# Mutational analysis of an antibody Fv against ATP synthase subunit delta

The target was the delta subunit of bacterial ATP synthase, which helps link the enzyme's catalytic head to its peripheral stalk. The site comprised a partly hydrophobic helical surface and an adjoining acidic loop. All structures and binding changes were predicted by computation, and none was confirmed by measurement.

Target sequence: MIELSPLARPYAKAIFSAALDAGNHEIVAKDLALLSVLSQTQEVSRLIEDPELSKDKIAQTIIGLADGEVDKLANKMLELLADNKRLNLIEAINTSYQELLEQHNNTSSIVVNVANLPSEDNKNMIIEKLLSEHGEGSNIEFSEDPSIMGGLSIKIGDETLDLSIRGKVKKLVNQLNF

Starting Fv: VH: QVQLQESGPGLVKPSETLSLTCTVSGFSVDDYNMHWVRQAPGKGLEWLGVIAQLGVPFYNTPFTSRLTISVDTSKNQFSLKLSSVTAADTAVYYCARSSGSAFDHWGQGTLVTVSS VL: EIVLTQSPDFQSVTPKEKVTITCRASQSIDTNLHWYQQKPDQSPKLLIKHASTLLSGIPSRFSGSGSGTDFTLTINSLEAEDAATYYCQQRDPILVTFGQGTKLEIK

Predicted complex (target, then binder):
Amino acid sequence: MIELSPLARPYAKAIFSAALDAGNHEIVAKDLALLSVLSQTQEVSRLIEDPELSKDKIAQTIIGLADGEVDKLANKMLELLADNKRLNLIEAINTSYQELLEQHNNTSSIVVNVANLPSEDNKNMIIEKLLSEHGEGSNIEFSEDPSIMGGLSIKIGDETLDLSIRGKVKKLVNQLNF
Amino acid sequence: QVQLQESGPGLVKPSETLSLTCTVSGFSVDDYNMHWVRQAPGKGLEWLGVIAQLGVPFYNTPFTSRLTISVDTSKNQFSLKLSSVTAADTAVYYCARSSGSAFDHWGQGTLVTVSS
Amino acid sequence: EIVLTQSPDFQSVTPKEKVTITCRASQSIDTNLHWYQQKPDQSPKLLIKHASTLLSGIPSRFSGSGSGTDFTLTINSLEAEDAATYYCQQRDPILVTFGQGTKLEIK
């Protein structure tokens, strides 16, 4: 009974990305939590599963029940779900979104180990690249490690992002001619 | 200017249907969640139900079998019908508008007495 | 169903004193708690929404605080016109409940 998660994940990723771009990903998290709780009530669940009601009417009823507490982006998601006959995914989308938010807010400790500390300008360029690729909440530290023979080593607490970030940062370091 | 006004009979016989209308002005009734709340003499506030946008009602659990809330957008009104009333249904009945889950505007209330 | 329990049920108070009314929710409602004042023979009046946001036109002597399950309405310097019954209210997510009320009277 967890098969809704793969169907919901594309919607959660899309709305999370859009919320990040708009700078309101925390607000959208609260909105989706409210819509999820509304969708799980006996009364609303019955509406969602009623074959006689149009999905547009059901989506607008849920939006109205939120009573002005829900932002434009979450409302647009409901309309899209109605158009695709996917209103049953609301809870799963919220679950997936909350996981994405937790991962984003969980500051990864990124330790850049180098043989020699870079200049402040080069350090800032590396920091900007890491923040752009990993997230603005990341905590980045530089450490000298004499055992590193010619190059750098990057340790990232979140293994799911490790290989992608290392490749991109390594390209930047090569361009700066360390 | 936002205004809400309850109207209907002040006296209803036991076992009959209590029927009230709320007329609103300064906003469209179909743009907000509209509620009925009652207060028995000397008692606290009791939420009865809501009619959400597009005319979908939701009722407090004790009232699901007796309560009907409906809307007439052409008259900018919404209504309450409570069937099979008893003396326990004697109360001041308020209509109210909500925004952000709070009731920001209330009617002045109308007393309905259930008496033989 | 979320039950709101107010304390005290009744309080006789002296003008210019500080008055504190509490509302306890049976489960967490974050900051989704609202306060109303009801004077005799009048409809309720919204004072504070979302635990602490004072509505325009409400005297600054009124304030609200709290989150989760424990909420407080405070009247810093009571005035005679503040004699009324006070209610807390929440909605979760459709069902609305009120506290039982706290009646304030002037000595």

Residues were numbered sequentially along each chain, not by an antibody scheme. Each candidate was made from, and compared with, the best design so far.

## 1. Heavy-chain S98R

With heavy-chain S98R in place, predicted binding fell. Ser98, in CDR-H3, had hydrogen-bonded to target Asp67. Arginine offered a complementary charge but may have been too long for the space. No reliable complex emerged to test this, and the starting design was retained.

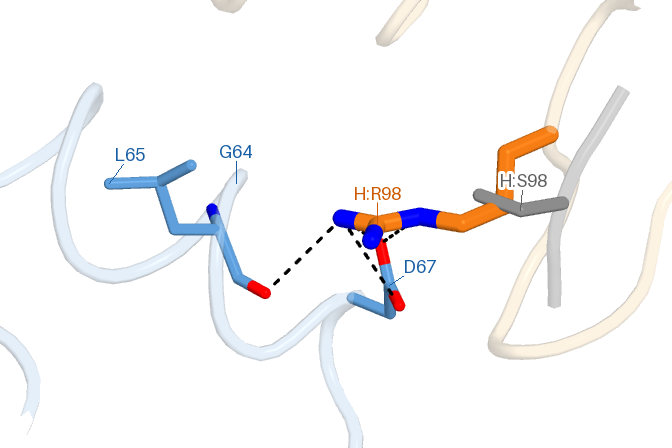
Heavy-chain S98R beside target Gly64, Leu65 and Asp67, with the old side chain gray, the new one orange and target residues blue. Dashes in these pictures mark polar contacts in a single prediction; a bond that most other predictions lack is treated as absent in the text.

## 2. Heavy-chain A52D and G100Y, light-chain P93L

Heavy-chain A52D and G100Y with light-chain P93L were predicted to hurt binding. Originally, Ala52 lay against target Leu65, Gly100 bonded to the backbone of target Asp67, and Pro93 rested on target Val37, Leu38 and Thr41. Placing aspartate against leucine was plausibly costly, but the rejected candidate's pose was uncertain and no mutation was isolated.

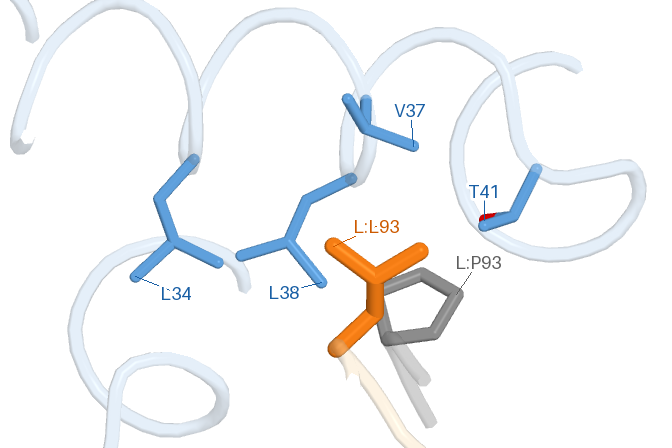
Light-chain P93L beside target Leu34, Val37, Leu38 and Thr41.

## 3. Heavy-chain S99N

The binding prediction for heavy-chain S99N was a loss. Ser99 had only grazed target Asp67, and the asparagine variant could not be placed reliably. The contacts did not explain the result, and the mutation was dropped.

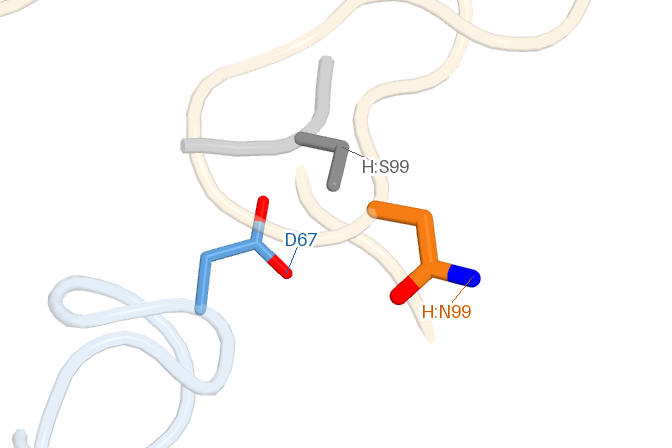
Heavy-chain S99N near target Asp67.

## 4. Heavy-chain N33S, S98N and S99R

For heavy-chain N33S, S98N and S99R, computed affinity diminished. Asn33, in CDR-H1, had hydrogen-bonded to the target's Gly64 backbone and, like Ser98, to target Asp67. Shortening one donor while enlarging residues 98 and 99 may have disturbed this network. The candidate gave no dependable structure and was set aside.

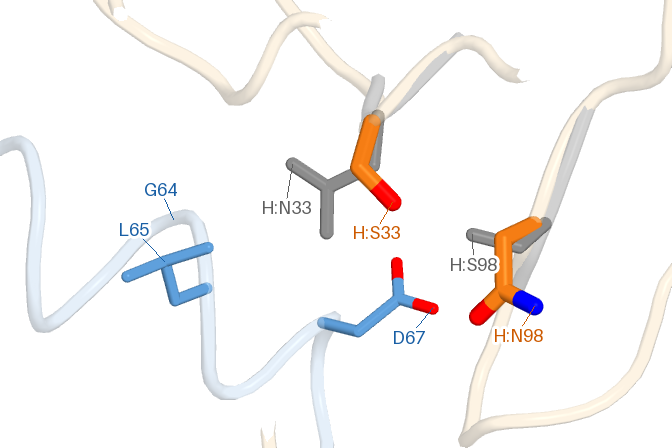
Heavy-chain N33S and S98N laid onto the earlier pose, with target Gly64, Leu65 and Asp67.

## 5. Heavy-chain F58M, light-chain R91W

With heavy-chain F58M and light-chain R91W in place, modelled binding fell. Phe58 had leaned on target Glu43 and Leu65, while Arg91 had bonded to the Leu65 backbone and formed a salt bridge with target Asp67. Losing either the ring or the charge could have mattered, but the new geometry was unresolved. Neither mutation was kept.

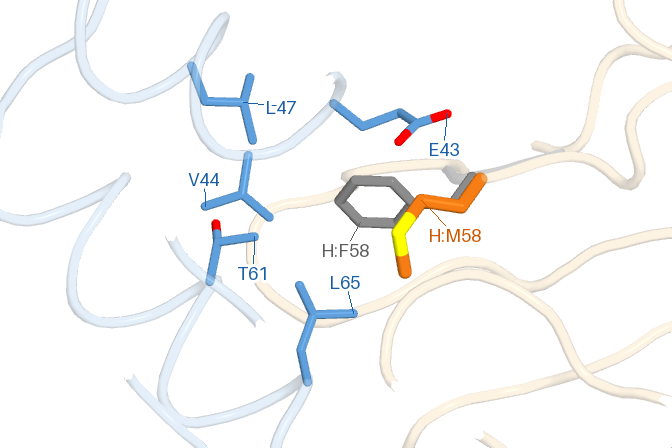
Heavy-chain F58M laid onto the earlier pose, with target Glu43, Leu47 and Leu65.

## 6. Heavy-chain F58R

The heavy-chain F58R mutation was predicted to hurt binding and was discarded. Arginine might have paired with target Glu43, yet no credible pose resulted. As with methionine, the result was consistent with this CDR-H2 position needing a broad hydrophobic ring against target Leu65.

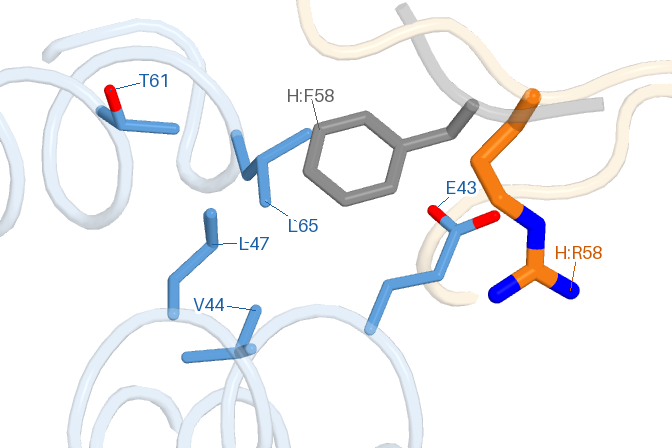
Heavy-chain F58R beside target Glu43, Val44, Leu47 and Leu65.

## 7. Heavy-chain S99G, light-chain P93R

The prediction for heavy-chain S99G with light-chain P93R was a loss of binding, and neither was adopted. Ser99 had made little contact, whereas Pro93, in CDR-L3, had covered target Val37 and Leu38. A long, charged residue probably suited that nonpolar patch poorly, although the complex was uncertain and the effects were not separated.

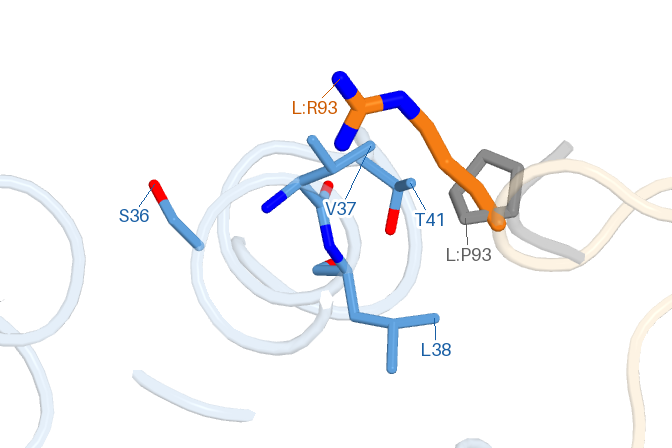
Light-chain P93R laid onto the earlier pose, with target Val37, Leu38 and Thr41.

## 8. Heavy-chain N33S and S99T

For heavy-chain N33S and S99T, expected affinity diminished, so the starting design stood. Serine may have been too short to reproduce Asn33's bonds to target Gly64 and Asp67, or branched threonine may have crowded CDR-H3. No trustworthy pose distinguished these possibilities.

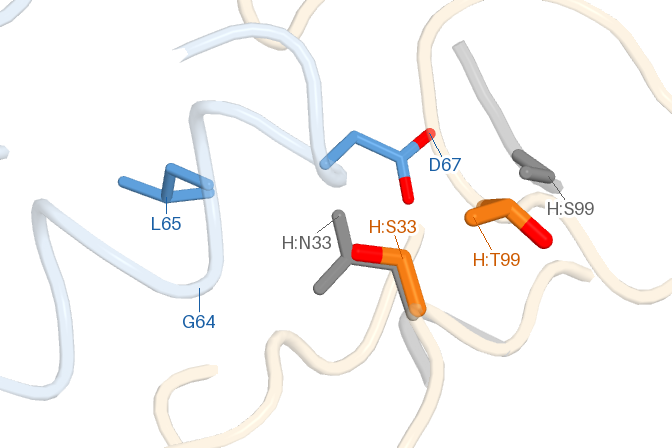
Heavy-chain N33S and S99T laid onto the earlier pose, with target Gly64, Leu65 and Asp67.

## 9. Heavy-chain G100H

With heavy-chain G100H in place, predicted binding rose sharply. Histidine preserved glycine's main-chain hydrogen bond with target Asp67, while also settling against target Gly68 and bonding to its backbone. Because glycine leaves its backbone exposed, this part of the target probably rewarded a side chain able to reach it. The candidate became the best design so far.

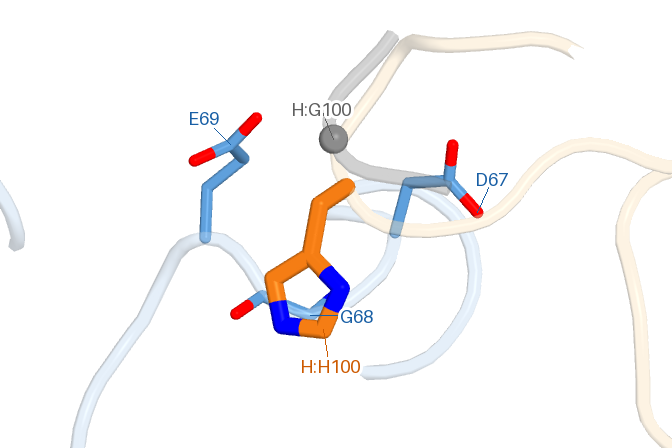
Heavy-chain G100H beside target Asp67, Gly68 and Glu69.

## 10. Heavy-chain S99G and H100K, light-chain I94V

Heavy-chain S99G and H100K with light-chain I94V were predicted to help binding, and all were carried forward. Lys100 kept the backbone bond to target Asp67 and still lay against Gly68, though without histidine's hydrogen bond there. Gly99 remained marginal, the shorter Val94 drew back from target Leu38, and light-chain Arg91 lost its salt bridge. These contacts did not explain the gain; positive charge near the acidic loop or added flexibility may have contributed.

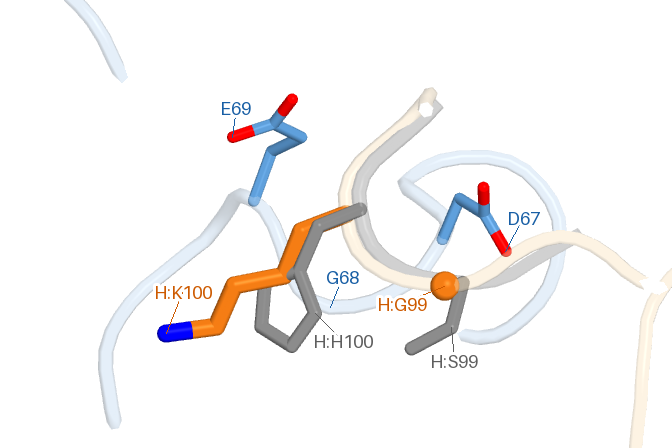
Heavy-chain H100K and S99G beside target Asp67, Gly68 and Glu69.

## 11. Heavy-chain Q53R and S101G

The binding prediction for heavy-chain Q53R and S101G was a large loss. Gln53 had touched target Gly64, whereas Arg53 hydrogen-bonded to target Gln60 and met Thr61. Gly101 kept its backbone bond to target Asp67, but target Glu69 lost its hydrogen bonds to Ser101 and light-chain His50. In this background, that may have outweighed heavy-chain Lys100's new contacts with the loop. The pair was rejected.

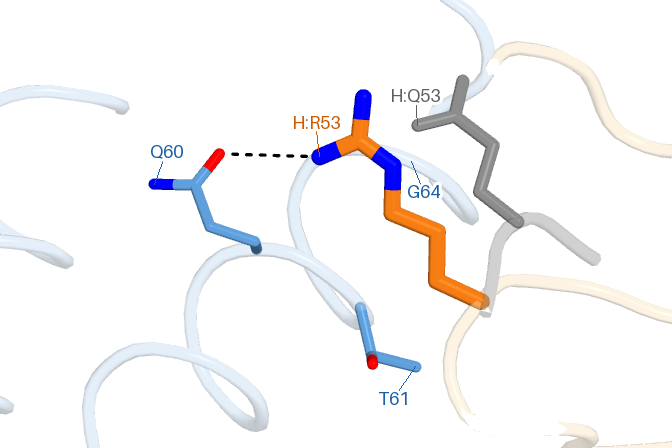
Heavy-chain Q53R beside target Gln60, Thr61 and Gly64.

## 12. Heavy-chain L54D, light-chain N32D

For heavy-chain L54D and light-chain N32D, computed affinity diminished greatly, and both were dropped. Leu54 had lain along target Lys57 and Gln60, while Asn32 had no consistent partner. Lost nonpolar packing and repulsion from the acidic loop were both plausible causes, but the complex could not be modelled reliably.

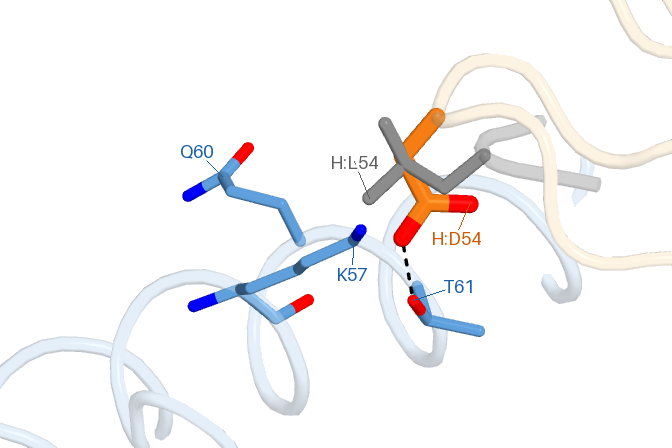
Heavy-chain L54D beside target Lys57, Gln60 and Thr61.

## 13. Heavy-chain P57A, light-chain N32K

With heavy-chain P57A and light-chain N32K in place, predicted binding rose, and the candidate became the best design so far. Ala57, like proline, only brushed target Glu43, while Lys32, in CDR-L1, now lightly touched target Leu34 and Glu69. Light-chain Arg91 regained its salt bridge to target Asp67, and packing increased at target Leu38 and Thr61. However, hydrogen bonds from heavy-chain Asn33 to target Asp67 and from Arg91 to target Leu65 disappeared. Better charge complementarity was a possible explanation, though neither mutation was tested alone.

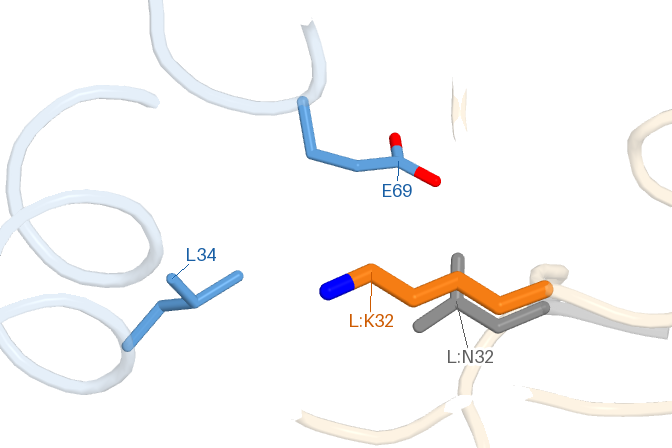
Light-chain N32K near target Leu34 and Glu69.

## 14. Heavy-chain Q53R and S101G

In the updated background, heavy-chain Q53R and S101G were predicted to be neutral for binding and were not kept. Arg53 extended the existing contact with target Thr61 to Gln60. Target Glu69 again lost its hydrogen bonds, but light-chain Lys32 now rested against it, perhaps cushioning a previously severe loss. Target Asp67 exchanged its salt bridge for bonds to heavy-chain Asn33 and Lys100.

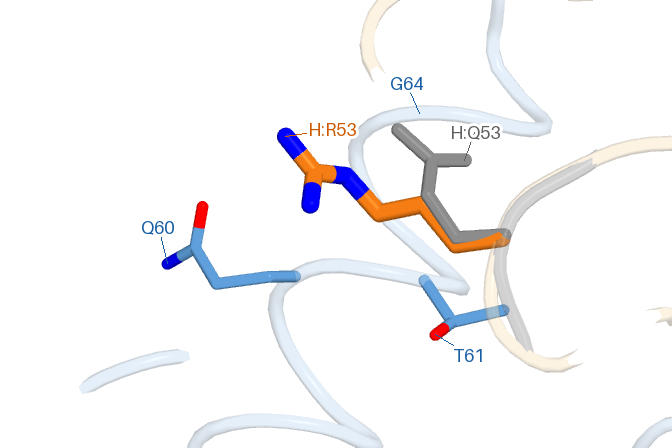
Heavy-chain Q53R with target Gln60, Thr61 and Gly64.

## 15. Light-chain K32H

The binding prediction for light-chain K32H was essentially no change, so lysine stayed. Histidine still skimmed target Glu69 but no longer reached Leu34. Light-chain Arg91 traded its salt bridge for a bond to the target's Leu65 backbone, and heavy-chain Asn33 rejoined target Asp67. A full positive charge therefore seemed unnecessary at position 32.

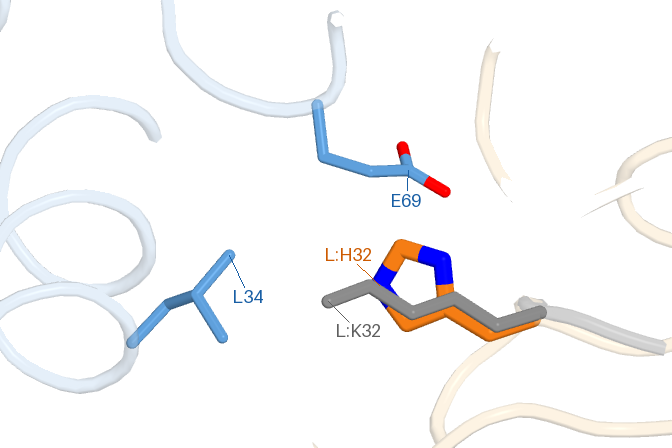
Light-chain K32H near target Leu34 and Glu69.

## 16. Heavy-chain S101P

For heavy-chain S101P, modelled affinity was roughly retained, and the mutation was not adopted. Proline, lacking both an amide hydrogen and a hydroxyl, lost serine's bonds to target Asp67 and Glu69 but still contacted the latter. Heavy-chain Lys100 gave up its backbone bond and shifted its packing from target Gly68 to Asp67. Restored hydrogen bonds from heavy-chain Asn33 and light-chain Arg91 may have compensated.

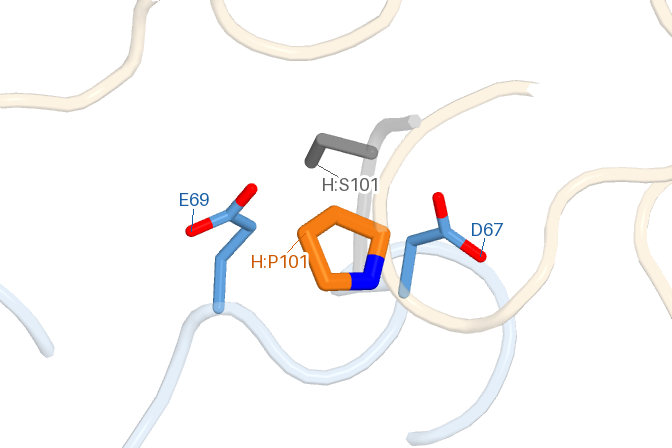
Heavy-chain S101P beside target Asp67 and Glu69, with the old binder laid onto the new pose.

## 17. Heavy-chain N33D and S98T, light-chain R91N

With heavy-chain N33D and S98T and light-chain R91N in place, predicted binding fell steeply. Asn33 had bonded to the target's Gly64 backbone, and Ser98 and Arg91 had engaged target Asp67. Adding an acid, removing a positive charge and branching the serine probably made these surroundings hostile to that carboxylate. The discarded candidate had no reliable pose, and individual effects were unknown.

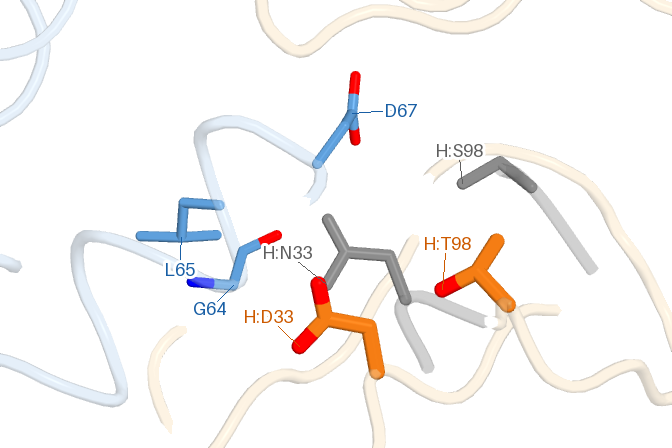
Heavy-chain N33D and S98T beside target Gly64, Leu65 and Asp67.

## The resulting design and the target's preferences

Candidate 13 was the best overall, with a confidently modelled interface and far better predicted binding than the start. It carried heavy-chain P57A, S99G and G100K and light-chain N32K and I94V.

Final Fv: VH: QVQLQESGPGLVKPSETLSLTCTVSGFSVDDYNMHWVRQAPGKGLEWLGVIAQLGVAFYNTPFTSRLTISVDTSKNQFSLKLSSVTAADTAVYYCARSGKSAFDHWGQGTLVTVSS VL: EIVLTQSPDFQSVTPKEKVTITCRASQSIDTKLHWYQQKPDQSPKLLIKHASTLLSGIPSRFSGSGSGTDFTLTINSLEAEDAATYYCQQRDPVLVTFGQGTKLEIK

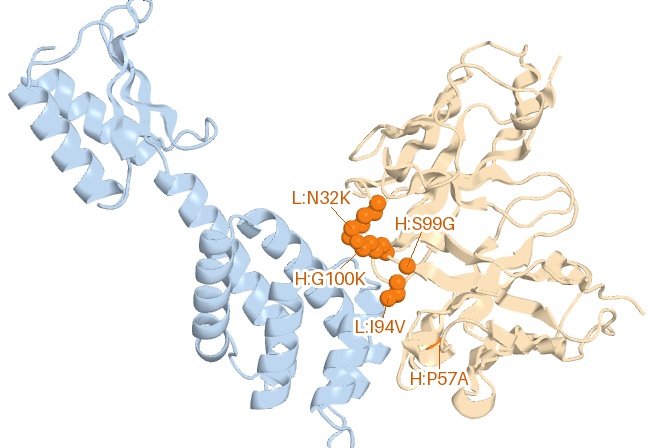
The final complex, with the target pale blue, the binder pale orange and side chains differing from the start as orange spheres.

The predictions favored hydrogen-bond donors and positive charge around the target's Gly64 to Glu69 segment, notably heavy-chain Asn33 and Ser98 and light-chain Arg91. The clearest gain came from giving heavy-chain position 100 a side chain that reached target Gly68; histidine did so alone, and lysine served in combination. Near target Glu69, light-chain His50 supplied a hydrogen bond, light-chain position 32 accepted lysine or histidine, and heavy-chain position 101 accepted serine or proline.

On the helices, the predictions favored keeping nonpolar residues at heavy-chain Ala52, Leu54, Val56 and Phe58 and light-chain Pro93, although only Phe58 was mutated alone. Light-chain Asp30 added a salt bridge to target Lys30. The predictions argued against arginine at heavy-chain 58 or 98 and asparagine at heavy-chain 99 and, on evidence from combined mutations only, against charges on the hydrophobic patch or new acids facing the acidic loop.